Scientist: The target is thioredoxin peroxidase from Candidatus Shikimatogenerans: MYYNNYNLIGKKAINFNTTGVFKKKIINKFNFFKYKKNNKALLFFFPKNFTNCYIELNNLQKKIKKFKSKNVKILAISTDNEYSHLNWMKISKKKGGIKGVNFPILSDLNKIISYYYKTLSGYYKISNNIILKNKGQLICNKTIILIDNKNFIKYYASNDDIINISIKEILRIINILK

The starting minibinder is: VTEEEREELIDAFVEAIVEDNWRTYGPPGPFEADKERVRRSLAANPELRQGIAEILADLLERLRRRRRR

In silico complex, binder last:
Amino acid sequence: MYYNNYNLIGKKAINFNTTGVFKKKIINKFNFFKYKKNNKALLFFFPKNFTNCYIELNNLQKKIKKFKSKNVKILAISTDNEYSHLNWMKISKKKGGIKGVNFPILSDLNKIISYYYKTLSGYYKISNNIILKNKGQLICNKTIILIDNKNFIKYYASNDDIINISIKEILRIINILK
Amino acid sequence: VTEEEREELIDAFVEAIVEDNWRTYGPPGPFEADKERVRRSLAANPELRQGIAEILADLLERLRRRRRR
């Protein structure tokens, strides 16, 4: 098995630029560190648009003022394109959508962010002749990454998509981070 | 792992991404154009590119260590 086994905890987060959606508008050059600045960051990687992940996205939105009061910036990321994100934002929560979510949702179409941050469910197998073949689906597992105000990665949790993420537990952890 | 091998690893990574996208969604355009799009994304993210190269180099070194045993 040839999967990423490096440890992110304690490493500095790396800046990235990508396309995303924020406030119902496409942002072509979203820069992570310019958005985060000196705040803490919560990165939520999710498998796909139009799935049960609308639950976590809406729960993060429901608590957005609490995160803001603790100086936490929220980002969501998947490997869907930005137009798919916009289309999902047209659907109400009652119908499994994310209408009303008001934090950036990023498009990692090239999978380079998700690969570095160890969120892809699949992996690359490498040969001695430097040939890479992907195994499994290259979409994100449901993953929370917490980054402190000095850009150190403090928390990484990646779970099967059937496991709901407890926002209360995330807020408890944030209260511990200084 | 040499610097030349690091560049080969990045090229192989780009190809693997485009192959997966083509398998999943069909080709949205020519294969070389899709590779160039991924290369531009990596170029716009130099620290991320370097981090990915280090991850791939470590994978290759671990594979080589197993074969030498």

Every structure and binding outcome here is a prediction rather than a measurement.

The first variant has Ile17Val, Asp20Asn and Leu63Glu. Binder Ile17 touches target Asn110, Asp20 forms a salt bridge with target Lys111, and Leu63 lies against target Tyr2 and Ile126 to Asn128. Harmful or helpful?

Colleague: Neither, by the prediction, so the start remains the running best. Val17 keeps its contact, Asn20 hydrogen-bonds to target Lys111, and Glu63 only grazes the target. That salt bridge seems dispensable.

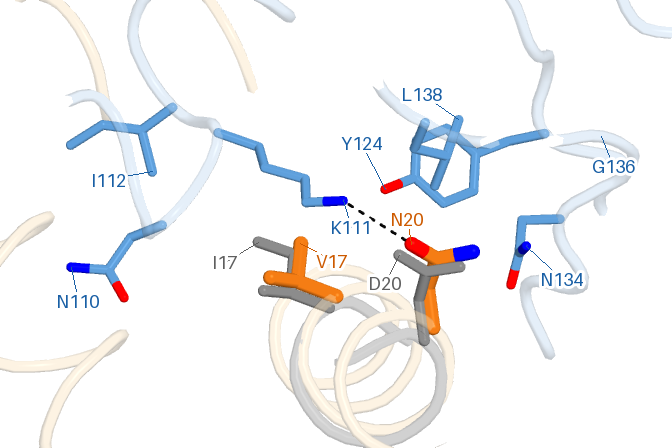
Asp20Asn and Ile17Val near target Asn110, Lys111 and Asn134, with old side chains gray, new ones orange and target residues blue. In every panel, a dashed line is a polar contact in that particular model; the text counts only contacts that most of the models share.

Scientist: Assess whether Asp20Asn, Asn21Leu, Thr24Glu and Leu59Lys damage binding. Binder Asp20 and Asn21 engage target Lys111, Thr24 has no steady partner, and Leu59 touches target Tyr3.

Colleague: They don't; predicted binding improves, making this the running best. Glu24 takes over the salt bridge to target Lys111, Leu21 meets target Leu109, and Lys59 rests on target Ile126. Adding hydrophobic contact while preserving a charge pair may explain the gain.

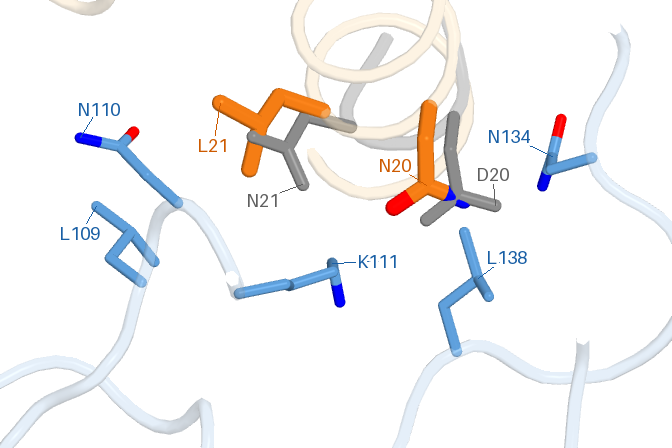
Asp20Asn and Asn21Leu beside target Leu109, Lys111 and Leu138.

Scientist: Consider Asn20Trp, Glu24Gln and Asn45Asp. Binder Asn20 and Glu24 hold target Lys111, and Asn45 hydrogen-bonds to target Asn17's backbone. The variant and the running best bind about equally: true or false?

Colleague: False; predicted binding is far worse, with no reliable placement on the target. Tryptophan may be too bulky, glutamine cannot form a salt bridge, and aspartate lacks asparagine's hydrogen-bond donor. Any could contribute.

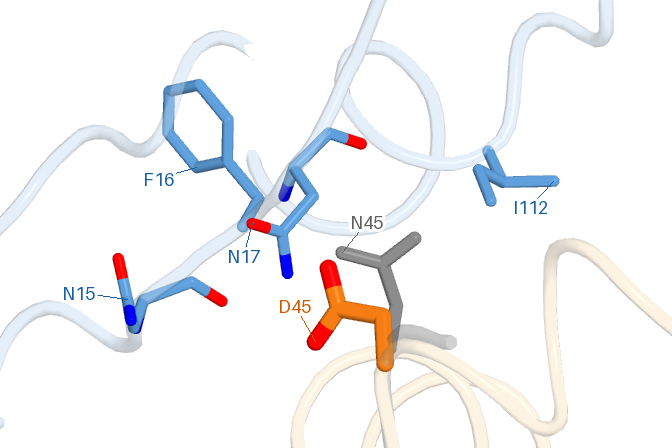
Asn45Asp, overlaid on the earlier design's pose, near target Asn15, Phe16 and Asn17.

Scientist: Leu21Lys, Leu60Arg, Arg62Gln and Leu63Val: good idea or bad? In that order, the old residues touch target Leu109, Ile130, Tyr3 (faintly), and Ser127 with Asn128.

Colleague: Bad idea; predicted binding drops. Lys21 finds no steady partner, Arg60 shifts to target Ile126 and Asn129, and the binder's first helix loses some contact with target Ile126 and Ile130. Charges probably suit these hydrophobic spots less than leucines do.

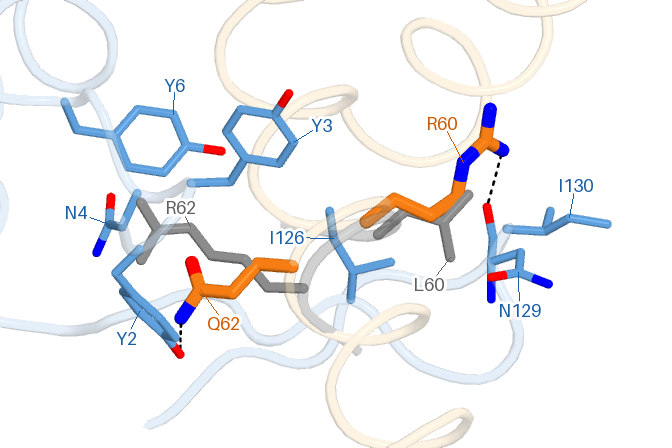
Leu60Arg and Arg62Gln with target Asn4, Ile126, Asn129 and Ile130.

Scientist: What's the effect of Glu19Thr, Tyr25Gln, Asn45Thr and Ile52Met? Binder Glu19 grazes target Lys133, Tyr25 covers target Leu109, Asn45 bonds to target Asn17, and Ile52 contacts target Ile112 and Tyr115.

Colleague: Negative, and strongly so in the prediction. Gln25 hardly reaches target Leu109, and Met52 trades target Ile112 for Tyr116. Thr45 still hydrogen-bonds to target Asn17, so looser hydrophobic packing is a plausible cause.

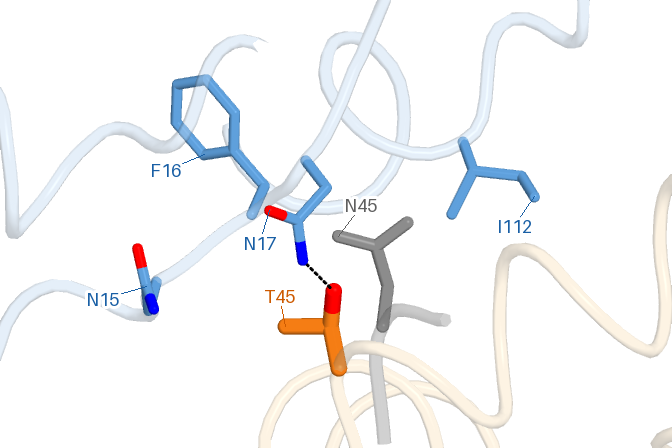
Asn45Thr beside target Asn15, Phe16 and Asn17.

Scientist: Are Glu8Arg, Ser41Ala, Ala44Asp and Glu54Asp harmful or helpful? Binder Glu8 touches target Ile130, Ser41 hydrogen-bonds to target Asn110, Ala44 makes a backbone hydrogen bond with target Asn17, and Glu54 has no steady partner.

Colleague: Neither, apparently; predicted binding is similar. Arg8 still touches target Ile130, perhaps because either side chain offers a carbon stem. Asp44 retains the backbone bond, while Ala41 gives up serine's hydrogen bond without evident cost.

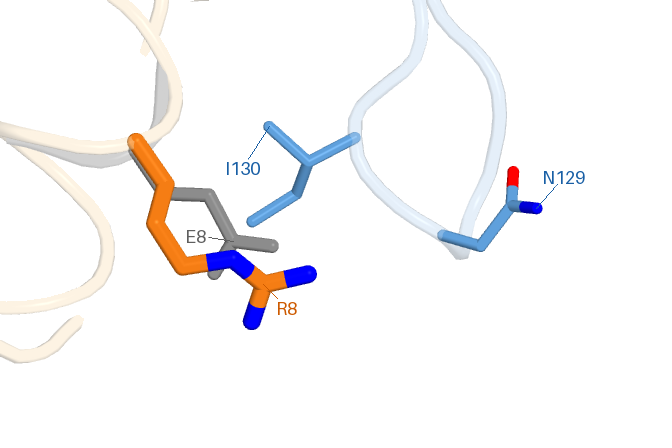
Glu8Arg next to target Asn129 and Ile130.

Scientist: Assess whether Glu5Lys, Leu42Ile and Asp58Glu damage binding. Binder Glu5 contacts target Ile130, Leu42 sits on target Ile112, and Asp58 brushes target Tyr6.

Colleague: They don't; computed binding is stable. Ile42, similarly sized and hydrophobic, keeps target Ile112 covered. The binder's first helix loses some packing, possibly offset by a new hydrogen bond from Arg64 to target Asn128's backbone.

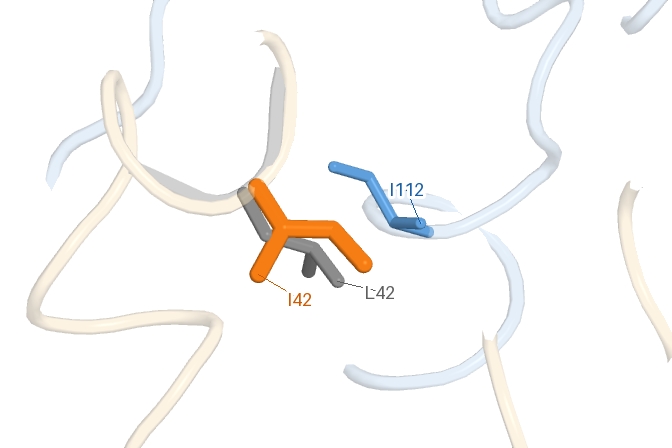
Leu42Ile against target Ile112.

Scientist: Take Ile55Gln, Lys59Leu and Leu63Glu. Binder Ile55 lies on target Tyr115 and Tyr116, Lys59 on target Ile126, and Leu63 on target Ser127 and Asn128. I claim binding matches the running best. True or false?

Colleague: True, about equal as modelled. Gln55 keeps both tyrosines and hydrogen-bonds to target Tyr116's backbone. Leu59 adds target Tyr124, and Glu63 touches target Ile126. This stretch seems to accept polar and nonpolar side chains.

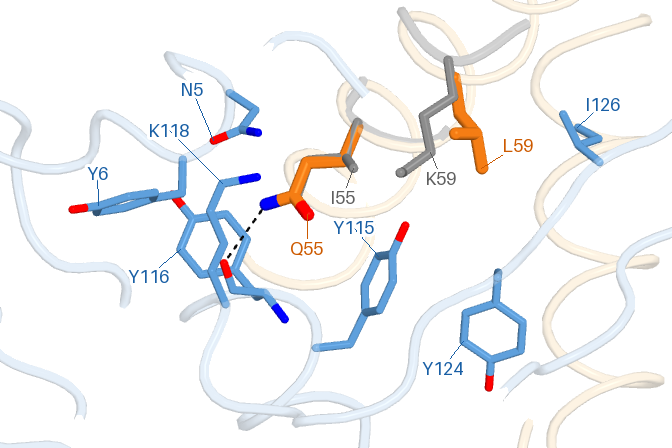
Ile55Gln and Lys59Leu near target Tyr115, Tyr116, Tyr124 and Ile126.

Scientist: Ala16Thr, Ile17Leu, Arg23Leu and Leu48Trp: good idea or bad? Binder Ala16 faces target Tyr124 and Leu132, Ile17 touches target Asn110, and Arg23 hydrogen-bonds to target Asn134. Leu48 nestles among target Ile14, Phe16, Ile112, Ile113 and Tyr116.

Colleague: Bad idea; predicted binding plunges, and no dependable pose emerges. Tryptophan may overfill the pocket that leucine occupies, though crowding by Thr16 or losing Arg23's bond could also matter.

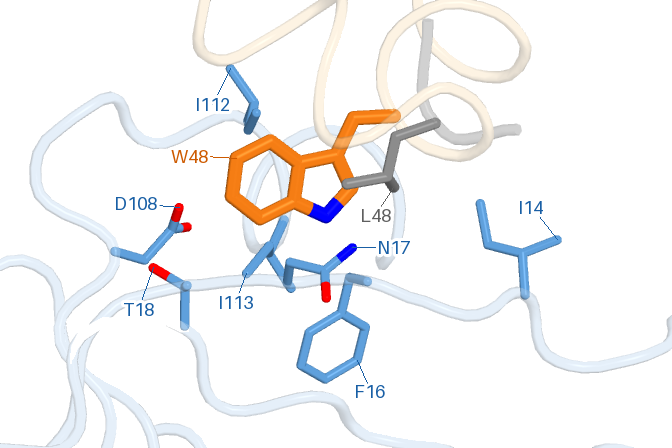
Leu48Trp, overlaid on the earlier design's pose, among target Ile14, Phe16, Ile112 and Ile113.

Scientist: A verdict on Glu8Trp, Asn45Leu, Ile52Trp and Asp58Met? The old residues meet target Ile130, Asn17, Ile112 with Tyr115, and Tyr6 (lightly), respectively.

Colleague: Negative. Predicted binding is far weaker, and the binder's position is uncertain. Leu45's side chain cannot hydrogen-bond, and Trp52 may not fit where isoleucine does, but their effects can't be separated from the rest.

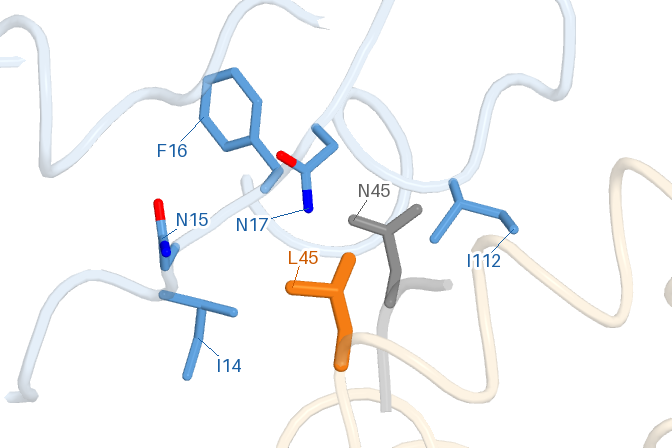
Asn45Leu near target Asn15, Phe16 and Asn17.

Scientist: Are Leu9Met, Val38Phe and Arg62Glu harmful or helpful? Binder Leu9 rests on target Ile126 and Ile130, while Val38 and Arg62 only skim target Asn110 and Tyr3.

Colleague: Very harmful, the prediction says. Phe38 gains contact with target Asn110 and Ile112, but Met9 scarcely touches target Ile126, and binder Glu5, Glu8 and Ala12 all lose target Ile130. The start of that helix seems to come loose.

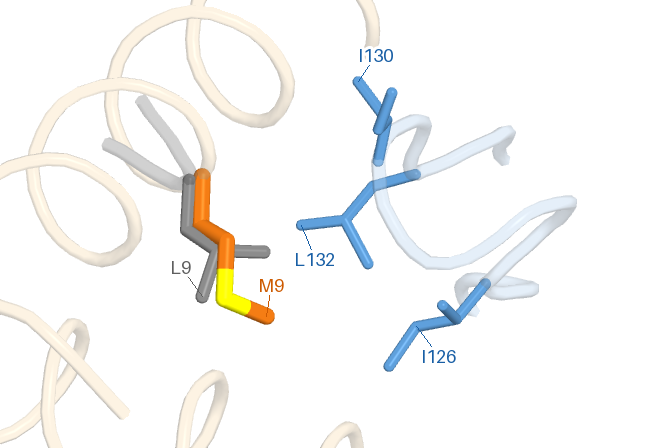
Leu9Met with target Ile126, Ile130 and Leu132.

Scientist: Assess whether Glu8Val, Leu9Phe, Asn20Asp and Lys59Glu damage binding. Binder Glu8, Leu9 and Lys59 share target Ile126 and Ile130 between them, and Asn20 hydrogen-bonds to target Lys111.

Colleague: They do; predicted binding suffers. Yet Val8 and Phe9 keep their contacts, and Asp20 regains its salt bridge. Glu59 makes only glancing contacts and binder Glu5 leaves target Ile130, but the contacts don't clearly explain the drop.

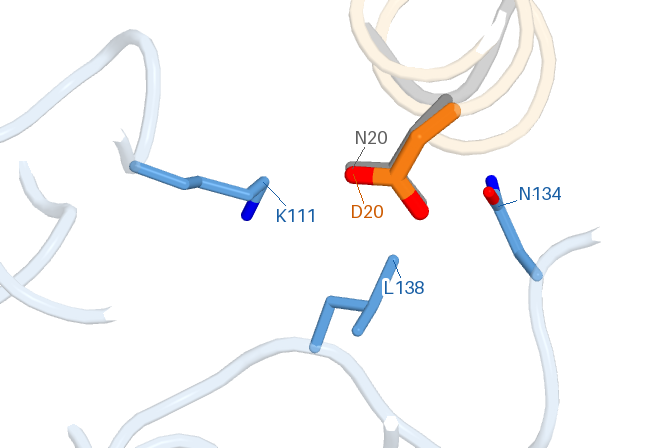
Asn20Asp beside target Lys111, Asn134 and Leu138.

Scientist: Now Arg23Gly, Glu47Arg and Ile52Glu. Binder Arg23 bonds to target Asn134, Glu47 touches target Ile14 and bonds to Asn15's backbone, and Ile52 covers target Ile112 and Tyr115. Binding equals the running best: true or false?

Colleague: False; the variant is expected to bind far worse, and its pose is unresolved. Glu52 would put a charge against a hydrophobic surface, glycine can destabilize a helix, and Arg47 may lose the backbone bond.

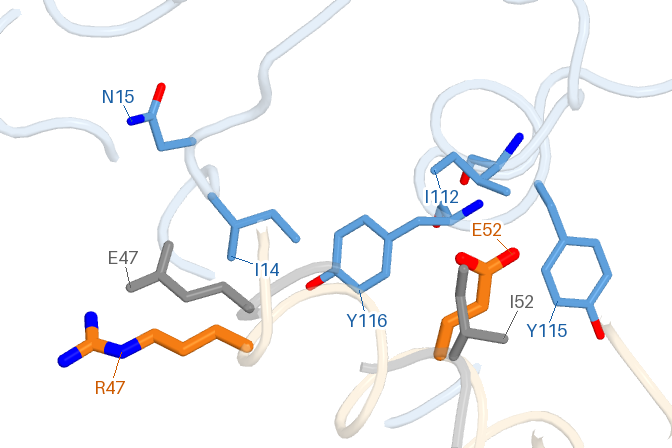
Ile52Glu and Glu47Arg, overlaid on the earlier design's pose, near target Ile14, Asn15, Ile112 and Tyr115.

Scientist: Ser41Tyr, Ala44Asp and Leu63Glu: good idea or bad? Binder Ser41 bonds to target Asn110, Ala44's backbone bond is with target Asn17, and Leu63 touches target Ser127 and Asn128.

Colleague: Good idea; predicted affinity rises, and this becomes the running best. Tyr41 lies across target Asn110 and Ile112 and hydrogen-bonds to target Asn17's backbone. Asp44 and Glu63 make little contact and appear in earlier neutral variants, so tyrosine is the likeliest contributor, though it isn't tested alone.

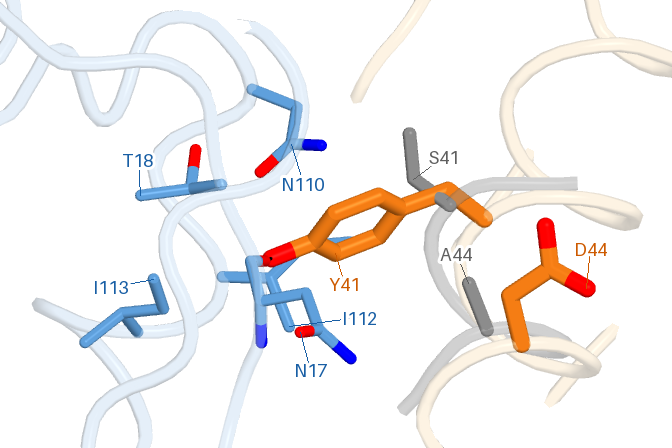
Ser41Tyr and Ala44Asp near target Asn17, Asn110 and Ile112.

Scientist: What do Leu9Ala, Arg40Gln and Arg64Leu do to binding? Binder Leu9 contacts target Ile126 and Ile130, Arg40 has no steady partner, and Arg64 hydrogen-bonds to target Asn128.

Colleague: Negative, as predicted binding falls. No new residue holds a steady contact, and binder Arg23 loses target Asn134. Alanine is probably too short to reach the isoleucines, and leucine cannot replace arginine's hydrogen bond.

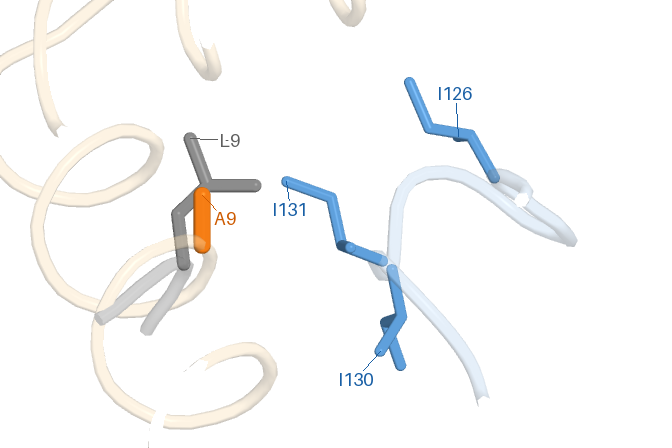
Leu9Ala near target Ile126 and Ile130.

Scientist: Which design is best overall?

Colleague: The one combining Asp20Asn, Asn21Leu, Thr24Glu and Leu59Lys with Ser41Tyr, Ala44Asp and Leu63Glu. It is predicted to bind better than the start, with a confidently modelled interface: VTEEEREELIDAFVEAIVENLWREYGPPGPFEADKERVRRYLADNPELRQGIAEILADKLERERRRRRR

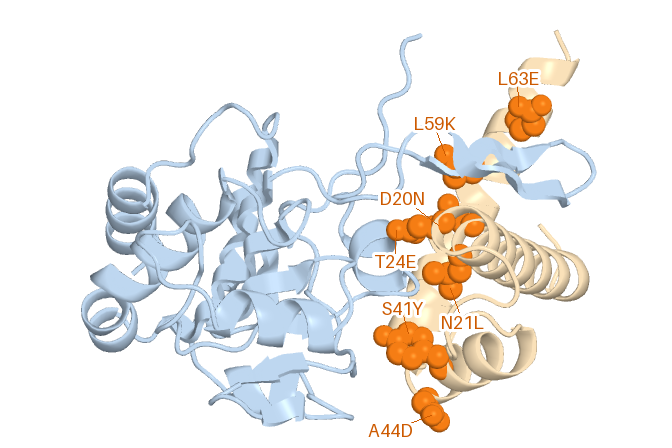
The final complex, with the target pale blue, the binder pale orange and side chains that differ from the start as orange spheres.

Scientist: So what does this target want from a binder?

Colleague: The predictions favor well-fitted hydrophobic side chains. Binder Leu42, Leu48 and Ile52 gather around target Ile112. Leu9 and Leu60 cover target Ile126 and Ile130, Phe13 and the small Ala16 meet target Tyr124 and Leu132, and Leu21 and Tyr25 cover target Leu109.

They also favor polar partners: binder Glu24 for target Lys111, Arg23 for target Asn134, and Asn45 and Tyr41 for target Asn17's backbone, with the tyrosine adding packing. Binder positions 8, 44, 55 and 63 look more forgiving.

Avoid tryptophan at binder positions 20, 48 and 52, and charges at 21, 52 and 60. Every variant replacing Leu9, Asn45 or Ile52 is predicted to bind worse. Since replacements always come in groups, each single-position preference remains an inference.